# Reshaping a nanobody against Activating signal cointegrator

The starting design is a 121-residue nanobody (VHH) lying across the strands and loops of its target, Activating signal cointegrator. Every structure and outcome here is a computed prediction, with no binding measurements behind it.

Target: MTSERRPEVHDLKSDPIPFEDAWSGSKKAEVRVNDRNFQVRDWLFVREFREGRVQDREFMARITHIQSGYGLPENLVVLSFQIHEWYVEGQCVTDEQAPVADAYALDIGP

Starting design: QVQLQESGGGLEQPGGSLRLSCATSGVISLIHNMGWYRQAPGKQRELVATFYDSGDPDYADFVEGRFTISRDNAKNTVYLQMNGLRPEDTAVYYCHARALDYDGERIALYWGQGTQVTVSS

This is the structural model for those sequences.
Amino acid sequence: MTSERRPEVHDLKSDPIPFEDAWSGSKKAEVRVNDRNFQVRDWLFVREFREGRVQDREFMARITHIQSGYGLPENLVVLSFQIHEWYVEGQCVTDEQAPVADAYALDIGP
Amino acid sequence: QVQLQESGGGLEQPGGSLRLSCATSGVISLIHNMGWYRQAPGKQRELVATFYDSGDPDYADFVEGRFTISRDNAKNTVYLQMNGLRPEDTAVYYCHARALDYDGERIALYWGQGTQVTVSS
């Protein structure tokens, strides 16, 4: 099943505080209504919003795990994610600001 | 790969209008996000407007309803309609696209060459 579906990008807007927590690495999961065909290996494209206006930061994260059950309401899931790319003003920031987030940075293949 | 070519910049008076165009070519079916950025002399590049495959476009605060981003899928062209121009809108405007590669495993960023917009009194 997973090998036949191409990964999709899901666009999300985030208020400044949870955005900063994700950006800095403190927040690694999203609670969402399961109303979009989320799949492991899909992308989250998250852009910072303040009072309805787009700000200068965004990131791309890979969905690594999807949790349901565990006492959650039926319509909610927890999306675990790993940020792969951080952007400021549309430019990817350097690897110094991006922790070693995937296997290729450790010279380890997928 | 994707190529972006901007046009439509120029000199305008305050209160005037310009329409910027960004022609796209190459494997455009892989694009998931496009937008416009600008960079004034001595300032950092900043987002102006963006749109996604779904949902309405989003705009930066400074746009204040004066600009509208749109697309013509038949021409593979993205537009920025700029009305109510002000001297502070003077900048080089860049078209930007984000795409996934064919298997959806890597992200690629594309920038146009930029088109100059100058607003003077």

Numbering is sequential along each chain, rather than following an antibody scheme. The binder's CDR1 and CDR3 loops cover a hydrophobic patch formed by target Val9, Trp43, Phe45 and Met60. CDR2 meets target Lys13, Arg47 and Val54, while the framework reaches target Glu89 and Gly90.

Each design adds binder mutations to the reference, the best design so far, and is compared with it.

## Asp58 to Gln, His96 to Arg, Glu105 to Ile

Asp58 and Glu105 form salt bridges with target Lys13 and Arg62, and His96 grazes target Gly90. What happens when both acids go and an arginine arrives?

Prediction: The design underperforms in silico. Both bridges vanish. Arg96 pairs with target Glu58 but also sits near target Arg47, so repulsion may offset that gain.

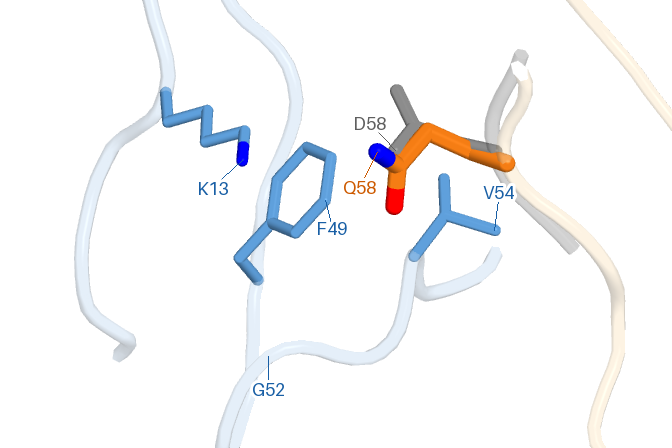
Asp58 to Gln near target Lys13, Phe49 and Val54, with old side chains gray, new ones orange and target residues blue. These views use one predicted model apiece and draw its polar contacts as dashes; some don't hold up in repeat predictions, and the text doesn't count them.

## Leu100 to Asn, Tyr102 to Gln, Gly104 to Val

In CDR3, Leu100 rests against target Val9 and Trp43, while the backbones of Tyr102 and Gly104 hydrogen-bond to target Arg6 and Trp43. How does the loop take these replacements?

Prediction: They are predicted to be strongly deleterious. No reliable binding arrangement emerges, so new contacts cannot be read. Lost hydrophobic bulk at 100 or crowding at 104 could contribute.

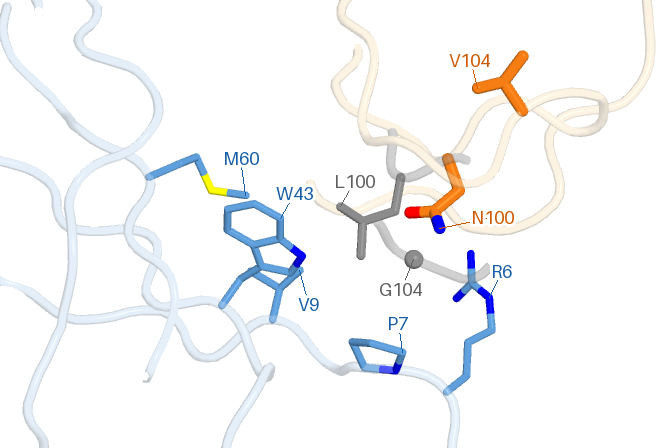
Leu100 to Asn and Gly104 to Val, laid onto the reference pose near target Val9 and Trp43.

## Asn33 to Val, Leu100 to Ile, Ile107 to Val

Asn33 brushes target Phe45, Leu100 meets target Val9 and Trp43, and Ile107 lies against target Trp43, Met60 and Glu85. What do beta-branched replacements do here?

Prediction: The reference outperforms this design in silico. Val33 settles against target Phe45, Ile100 adds target Met60, and Val107 keeps its partners. Binder Tyr102 loses its bond to target Arg6, but the contacts do not clearly explain the decline.

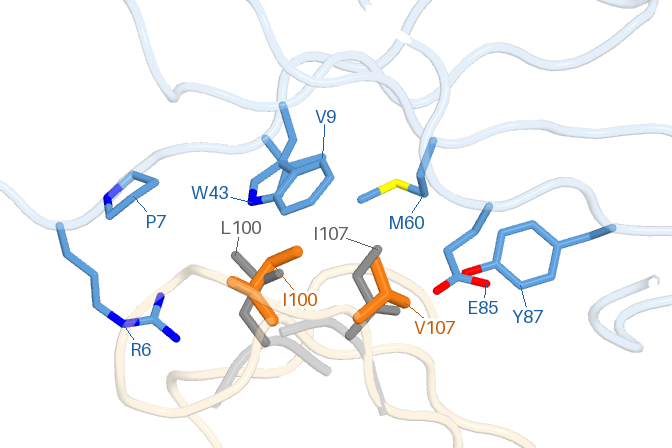
Leu100 to Ile and Ile107 to Val beside target Val9, Trp43, Met60 and Glu85.

## His32 to Val, Leu109 to Glu

His32 in CDR1 covers target Val9, Phe45 and Met60, and Leu109 in CDR3 leans on target Tyr87. How do valine and glutamate compare?

Prediction: The pair is predicted to be neutral, and the reference stays. Val32 covers the same patch, while Glu109 lands near the like-charged target Glu85. Binder Asp58 switches its salt bridge from target Lys13 to Arg47. Gains and losses may cancel.

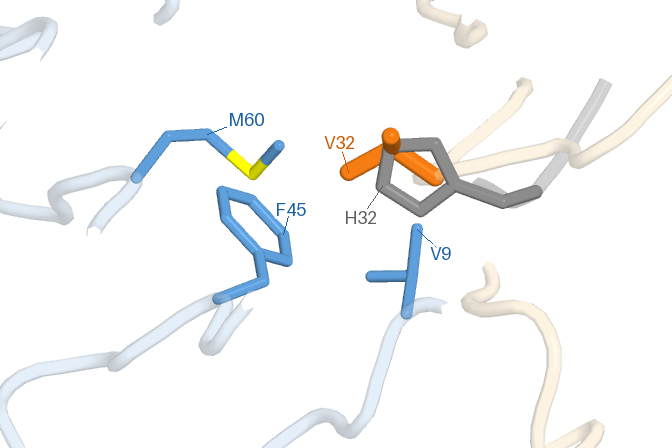
His32 to Val against target Val9, Phe45 and Met60.

## Tyr59 to Phe, Asp103 to Gly, Gly104 to Ala

The backbones of Tyr59 and Gly104 bond to target Val54 and Trp43, and Asp103 skims target Arg6 and Pro7. Do these small mutations matter?

Prediction: Together they are predicted to be deleterious. None of the new residues holds a lasting contact, and binder residues 101 and 102 release target Arg6. Moving the glycine may reshape the CDR3 turn.

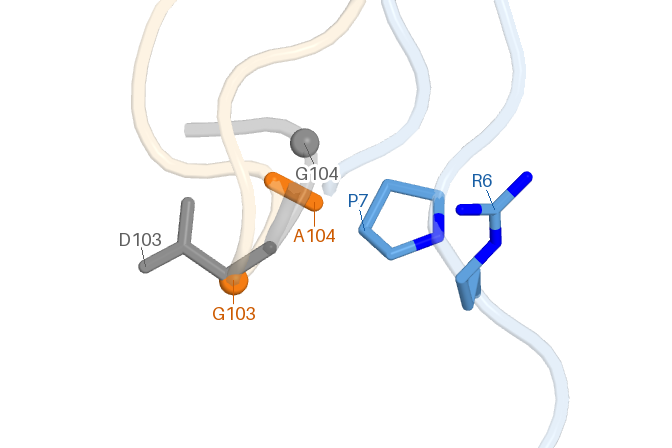
Gly104 to Ala and Asp103 to Gly near target Arg6 and Pro7.

## Asp101 to Glu, Asp103 to Glu, Leu109 to Phe

Asp101 bonds through its backbone to target Arg6, Asp103 lies loosely nearby, and Leu109 touches target Tyr87. What comes of enlarging all three?

Prediction: This design underperforms the reference in silico. Phe109 still meets target Tyr87, but Glu101 and binder Tyr102 let go of target Arg6, and binder His32 and Tyr52 leave target Phe45. The added bulk may unsettle the fit.

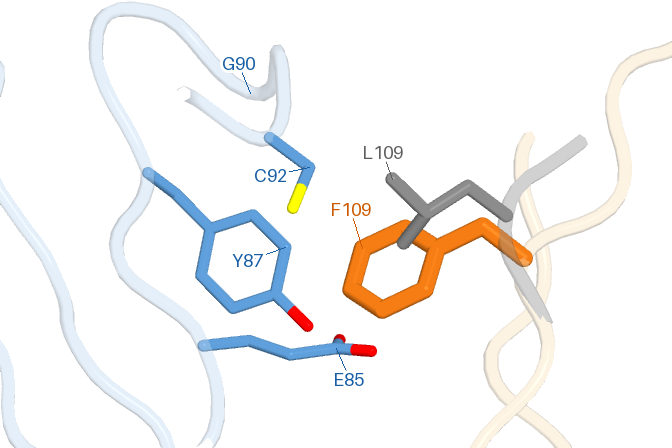
Leu109 to Phe near target Glu85, Tyr87 and Gly90.

## Tyr52 to Ser, Tyr59 to Pro, Gly104 to Arg

Tyr52 contacts target Asp11 and Phe45 and hydrogen-bonds to target Arg47. Tyr59 and Gly104 bond through their backbones to target Val54 and Trp43. What follows from replacing them?

Prediction: A deleterious effect is predicted. The binder moves, and all three positions disengage. Serine probably lacks tyrosine's reach, and proline has no backbone NH to donate.

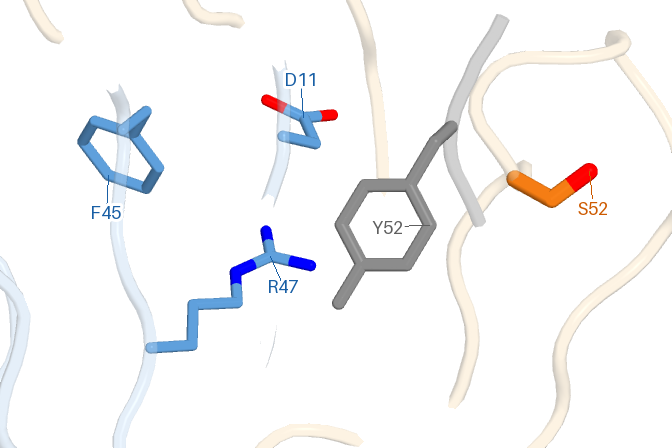
Tyr52 to Ser near target Asp11, Phe45 and Arg47.

## Thr50 to Pro, Leu109 to Gln

Thr50 in CDR2 sits against target Arg47, and Leu109 against target Tyr87. How do proline and glutamine fare?

Prediction: The design outperforms the reference in silico and takes its place. Pro50 keeps target Arg47 and adds Val54, while Gln109 only grazes its neighbours. Proline may fit more snugly or stiffen CDR2, though neither mutation is tested alone.

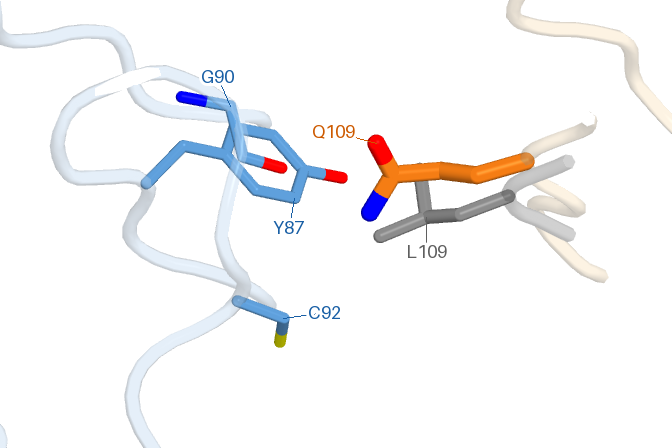
Leu109 to Gln near target Tyr87, Gly90 and Cys92.

## His32 to Phe, Asp101 to Ser, Ile107 to Tyr

His32 now touches target Val9 and Met60, Asp101 bonds to target Arg6, and Ile107 meets target Trp43, Met60 and Glu85. What do these replacements bring?

Prediction: The mutations are predicted to be beneficial, making this the new reference. Phe32 regains target Phe45, and Tyr107 adds a hydrogen bond to target Glu85 while keeping the old contacts. Fuller coverage of the patch plausibly outweighs Ser101's loss of target Arg6.

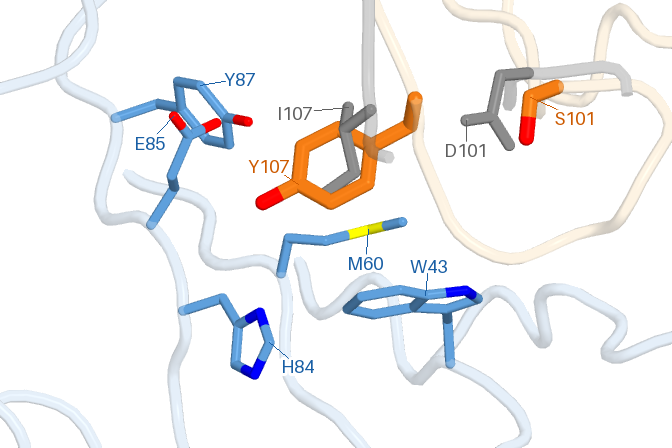
Ile107 to Tyr and Asp101 to Ser, with target Trp43, Met60 and Glu85.

## Gly104 to Ile, Glu105 to Tyr

Gly104's backbone bonds to target Trp43, and Glu105 pairs with target Arg41 and Arg62. How does CDR3 respond to bulkier, uncharged residues?

Prediction: The design underperforms by a wide margin in silico. Tyr105 reaches target Trp43, but the salt bridges and backbone bond disappear. The binder repositions and loses framework contacts, suggesting that this turn helps orient the whole nanobody.

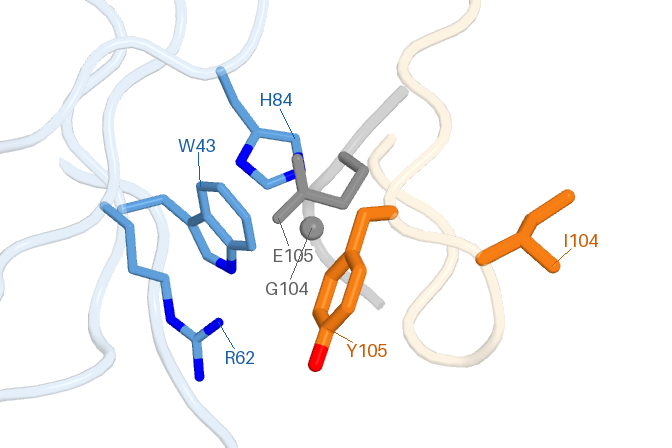
Glu105 to Tyr and Gly104 to Ile near target Trp43 and Arg62, with the old binder laid onto the new pose.

## Asp58 to Leu, Tyr107 to Glu

Asp58 pairs with target Lys13, while Tyr107 covers target Trp43 and Met60 and bonds to target Glu85. What if one site loses an acid and the other gains one?

Prediction: The exchange is predicted to be strongly deleterious. Leu58 touches target Lys13 without a salt bridge. Glu107 bonds to target Tyr87 but abandons Trp43 and Glu85. An acid probably suits this hydrophobic, partly acidic surface poorly.

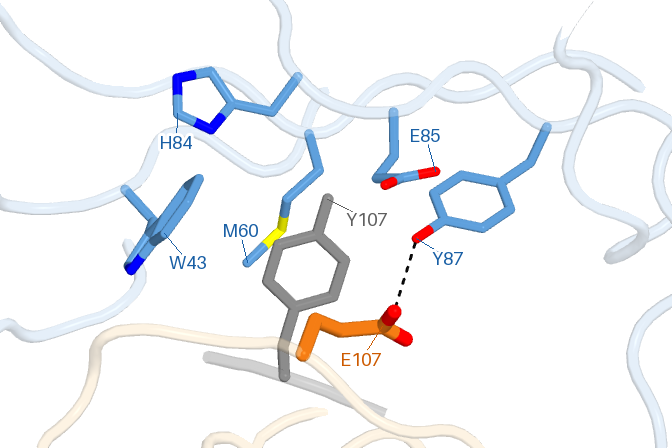
Tyr107 to Glu near target Trp43, Met60, Glu85 and Tyr87.

## Phe32 to Asn, Asp58 to Glu

Phe32 spans target Val9, Phe45 and Met60, and Asp58 contacts target Lys13 and Phe49. What do a small amide and a longer acid change?

Prediction: In silico, the design greatly underperforms. Asn32 retains only target Val9. The binder's Glu58 keeps the salt bridge but leaves target Phe49. Lost hydrophobic contact is a likely cause.

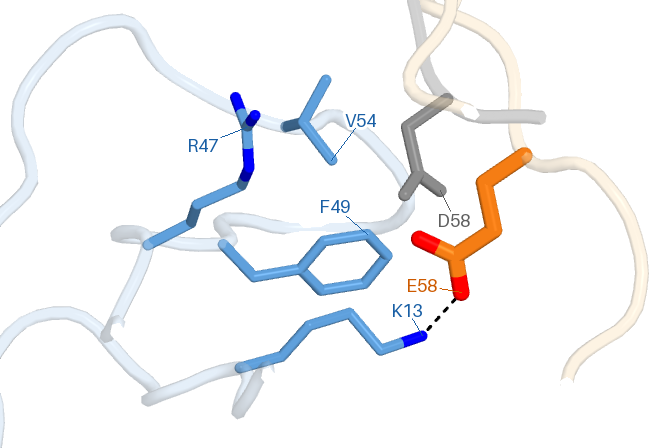
Asp58 to Glu near target Lys13, Arg47 and Phe49.

## Phe32 to His, Tyr102 to Trp

Phe32 lies on the hydrophobic patch, and Tyr102's backbone bonds to target Arg6. Are other aromatic rings interchangeable with these?

Prediction: A large deleterious effect is predicted. His32 bonds to target Asp11 but leaves Met60, and binder Tyr107 slips off target Trp43. Trp102 keeps the backbone bond. The new polar contact apparently cannot repay the lost packing.

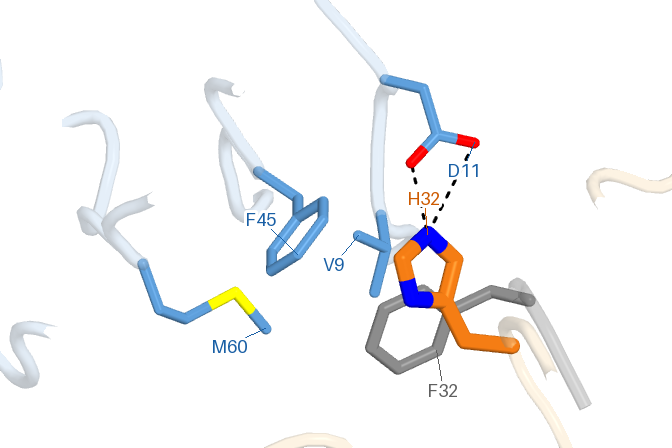
Phe32 to His near target Val9, Asp11, Phe45 and Met60.

## Ile28 to Thr, Leu30 to Arg, Asn33 to Leu

In CDR1, Ile28 has no lasting partner, Leu30 brushes target Arg6, and Asn33 skims target Asp11, Phe45 and Arg47. What does remodelling this loop do?

Prediction: This design outperforms in silico and becomes the reference. Arg30 hydrogen-bonds to the backbone of target Pro7, Leu33 nestles against target Phe45, and Thr28 stays free. Either new contact could help anchor CDR1.

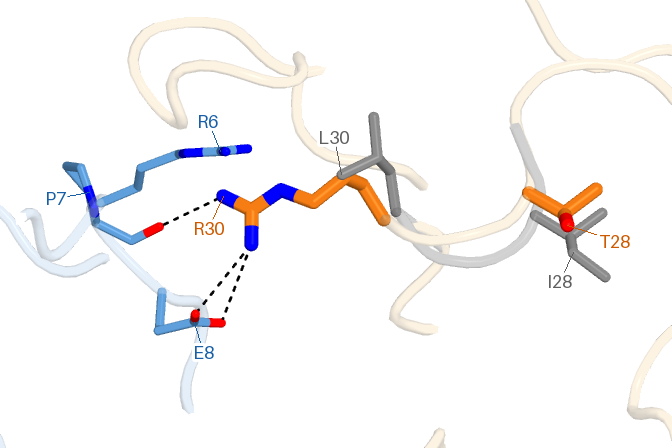
Leu30 to Arg and Ile28 to Thr near target Arg6, Pro7 and Glu8.

## Arg98 to Ile, Asp103 to Gln, Tyr107 to His

Arg98 lies against target Phe45 and Tyr87 and pairs with target Glu58. Asp103 grazes target Arg6, and Tyr107 now bonds to target His84 as well as Glu85. How does CDR3 fare with these substitutions?

Prediction: They are predicted to be highly deleterious. The model cannot place the binder with confidence. Removing Arg98's charge while shrinking Tyr107 may take away important anchors.

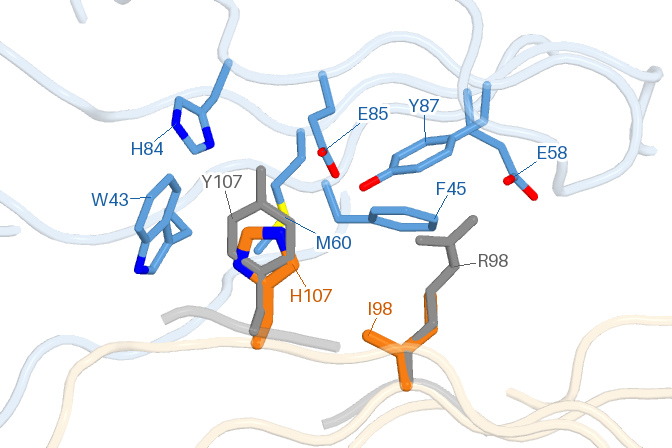
Tyr107 to His and Arg98 to Ile, laid onto the reference pose near target Phe45, Glu58 and Glu85.

## Arg30 to Ile, Leu33 to Tyr, Asp103 to Gly

Arg30 bonds to target Pro7, Leu33 meets target Phe45, and Asp103 lightly touches target Arg6 and Pro7. What happens when all three change?

Prediction: The reference far outperforms this design in silico. The binder shifts and loses framework contacts, with Ile30 and Gly103 only skimming the target and Tyr33 detached. Isoleucine cannot make arginine's side-chain bond, and tyrosine may be too large.

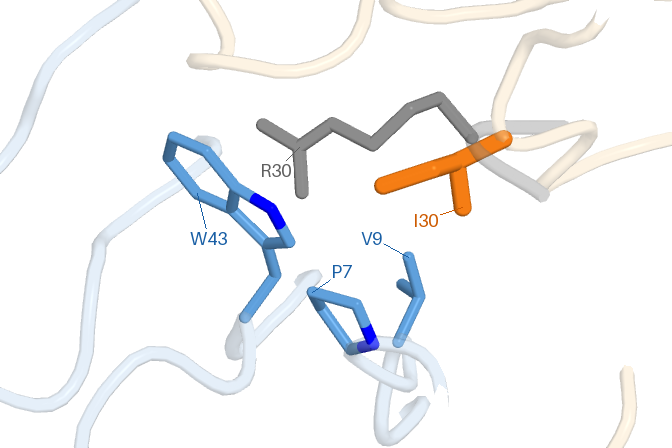
Arg30 to Ile near target Pro7, Val9 and Trp43, with the old binder laid onto the new pose.

## Leu100 to Phe, Tyr102 to Arg

Leu100 fits against target Glu8, Val9 and Trp43, while Tyr102 both bonds to and rests on target Arg6. What do phenylalanine and arginine offer?

Prediction: The pair is predicted to be deleterious. Phe100 trades target Glu8 for Met60. Arg102 keeps the backbone bond but no longer rests on target Arg6, perhaps because their charges repel.

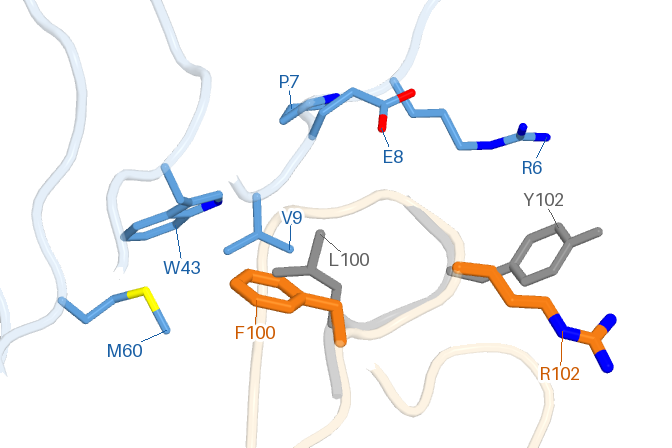
Leu100 to Phe and Tyr102 to Arg near target Arg6, Glu8, Val9 and Met60.

## Phe32 to Ile, Leu33 to His, Ser54 to Lys

Phe32 and Leu33 share target Phe45, with Phe32 also covering target Val9 and Met60. Ser54 brushes target Asp11. How does this combination sit?

Prediction: It underperforms in silico. His33 keeps target Phe45 and bonds to Asp11, but Ile32 holds only target Val9, and Lys54 finds no partner. Binder Arg98 also loses its salt bridge. Thinner coverage of the patch may contribute.

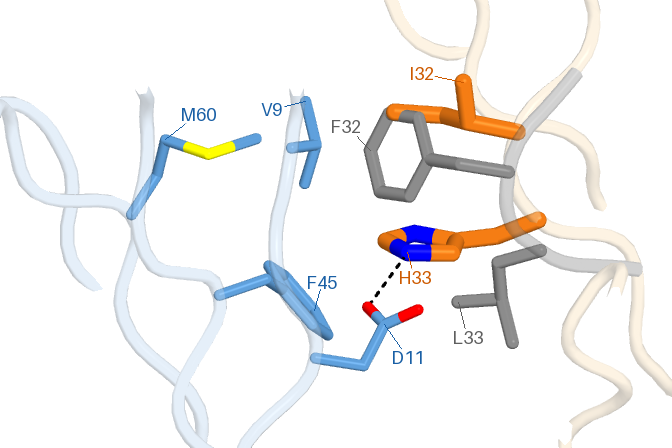
Leu33 to His and Phe32 to Ile near target Val9, Asp11 and Phe45.

## Asp58 to Gln, Arg98 to Phe, Tyr107 to Ser

Asp58 now rests against target Phe49 and Val54, Arg98 pairs with target Glu58, and Tyr107 spans target Trp43, Met60, His84 and Glu85. What results from removing these charges and shortening 107?

Prediction: The mutations are predicted to be severely deleterious. Gln58 leaves target Phe49, Phe98 preserves packing without the salt bridge, and Ser107 still bonds to target Glu85 but loses Trp43 and His84. A hydroxyl seems unable to stand in for the whole tyrosine.

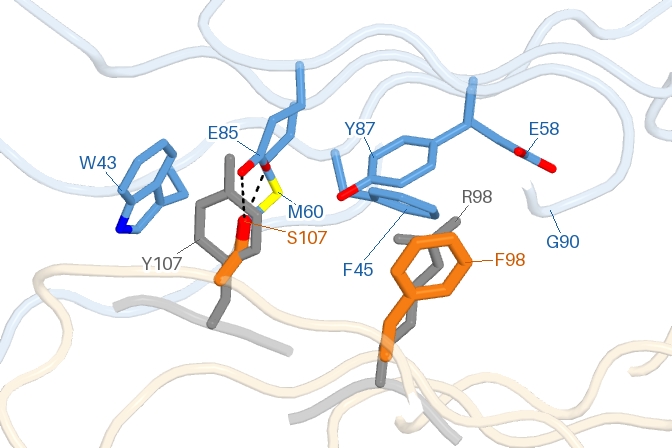
Tyr107 to Ser and Arg98 to Phe near target Trp43, Phe45, Glu58 and Glu85.

## The resulting design and what the target favors

The best design carries Thr28, Arg30, Phe32, Leu33, Pro50, Ser101, Tyr107 and Gln109. It greatly outperforms the starting design in silico, with a confidently modelled interface.

Final design: QVQLQESGGGLEQPGGSLRLSCATSGVTSRIFLMGWYRQAPGKQRELVAPFYDSGDPDYADFVEGRFTISRDNAKNTVYLQMNGLRPEDTAVYYCHARALSYDGERYAQYWGQGTQVTVSS

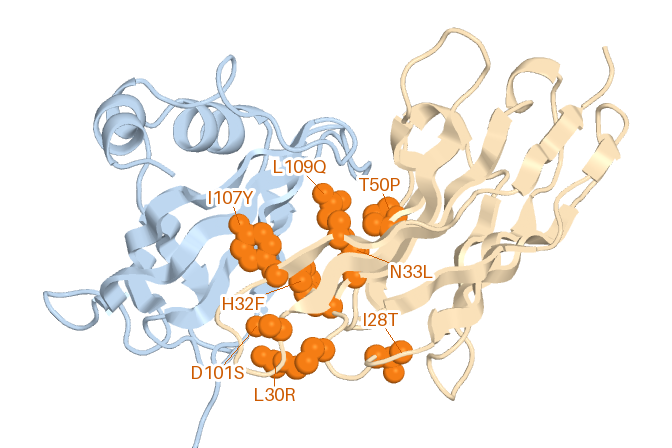
The whole final complex, with the target pale blue, the binder pale orange and side chains that differ from the start as orange spheres.

Because mutations come in groups, each position's role is an inference. The predictions favor hydrophobic coverage of target Val9, Trp43, Phe45 and Met60 by binder Phe32, Leu33, Leu100 and Tyr107, whose hydroxyl can also serve the patch's polar rim at target His84 and Glu85.

Around the patch, they favor complementary charges: binder Arg98 for target Glu58, and binder Glu105 for target Arg41 and Arg62. Binder Arg30, Tyr52 and Tyr102 supply hydrogen bonds to target Pro7, Arg47 and Arg6. Near target Val54, the favored binder residues are compact Pro50 and Asp58, with Tyr59 pairing backbone to backbone.

The predictions argue against replacing binder Gly104, putting small or polar residues at 32 in place of phenylalanine, shrinking Tyr107, or removing the charges at 98 and 105. A new hydrogen bond is predicted to be a poor trade when it costs coverage of the hydrophobic patch.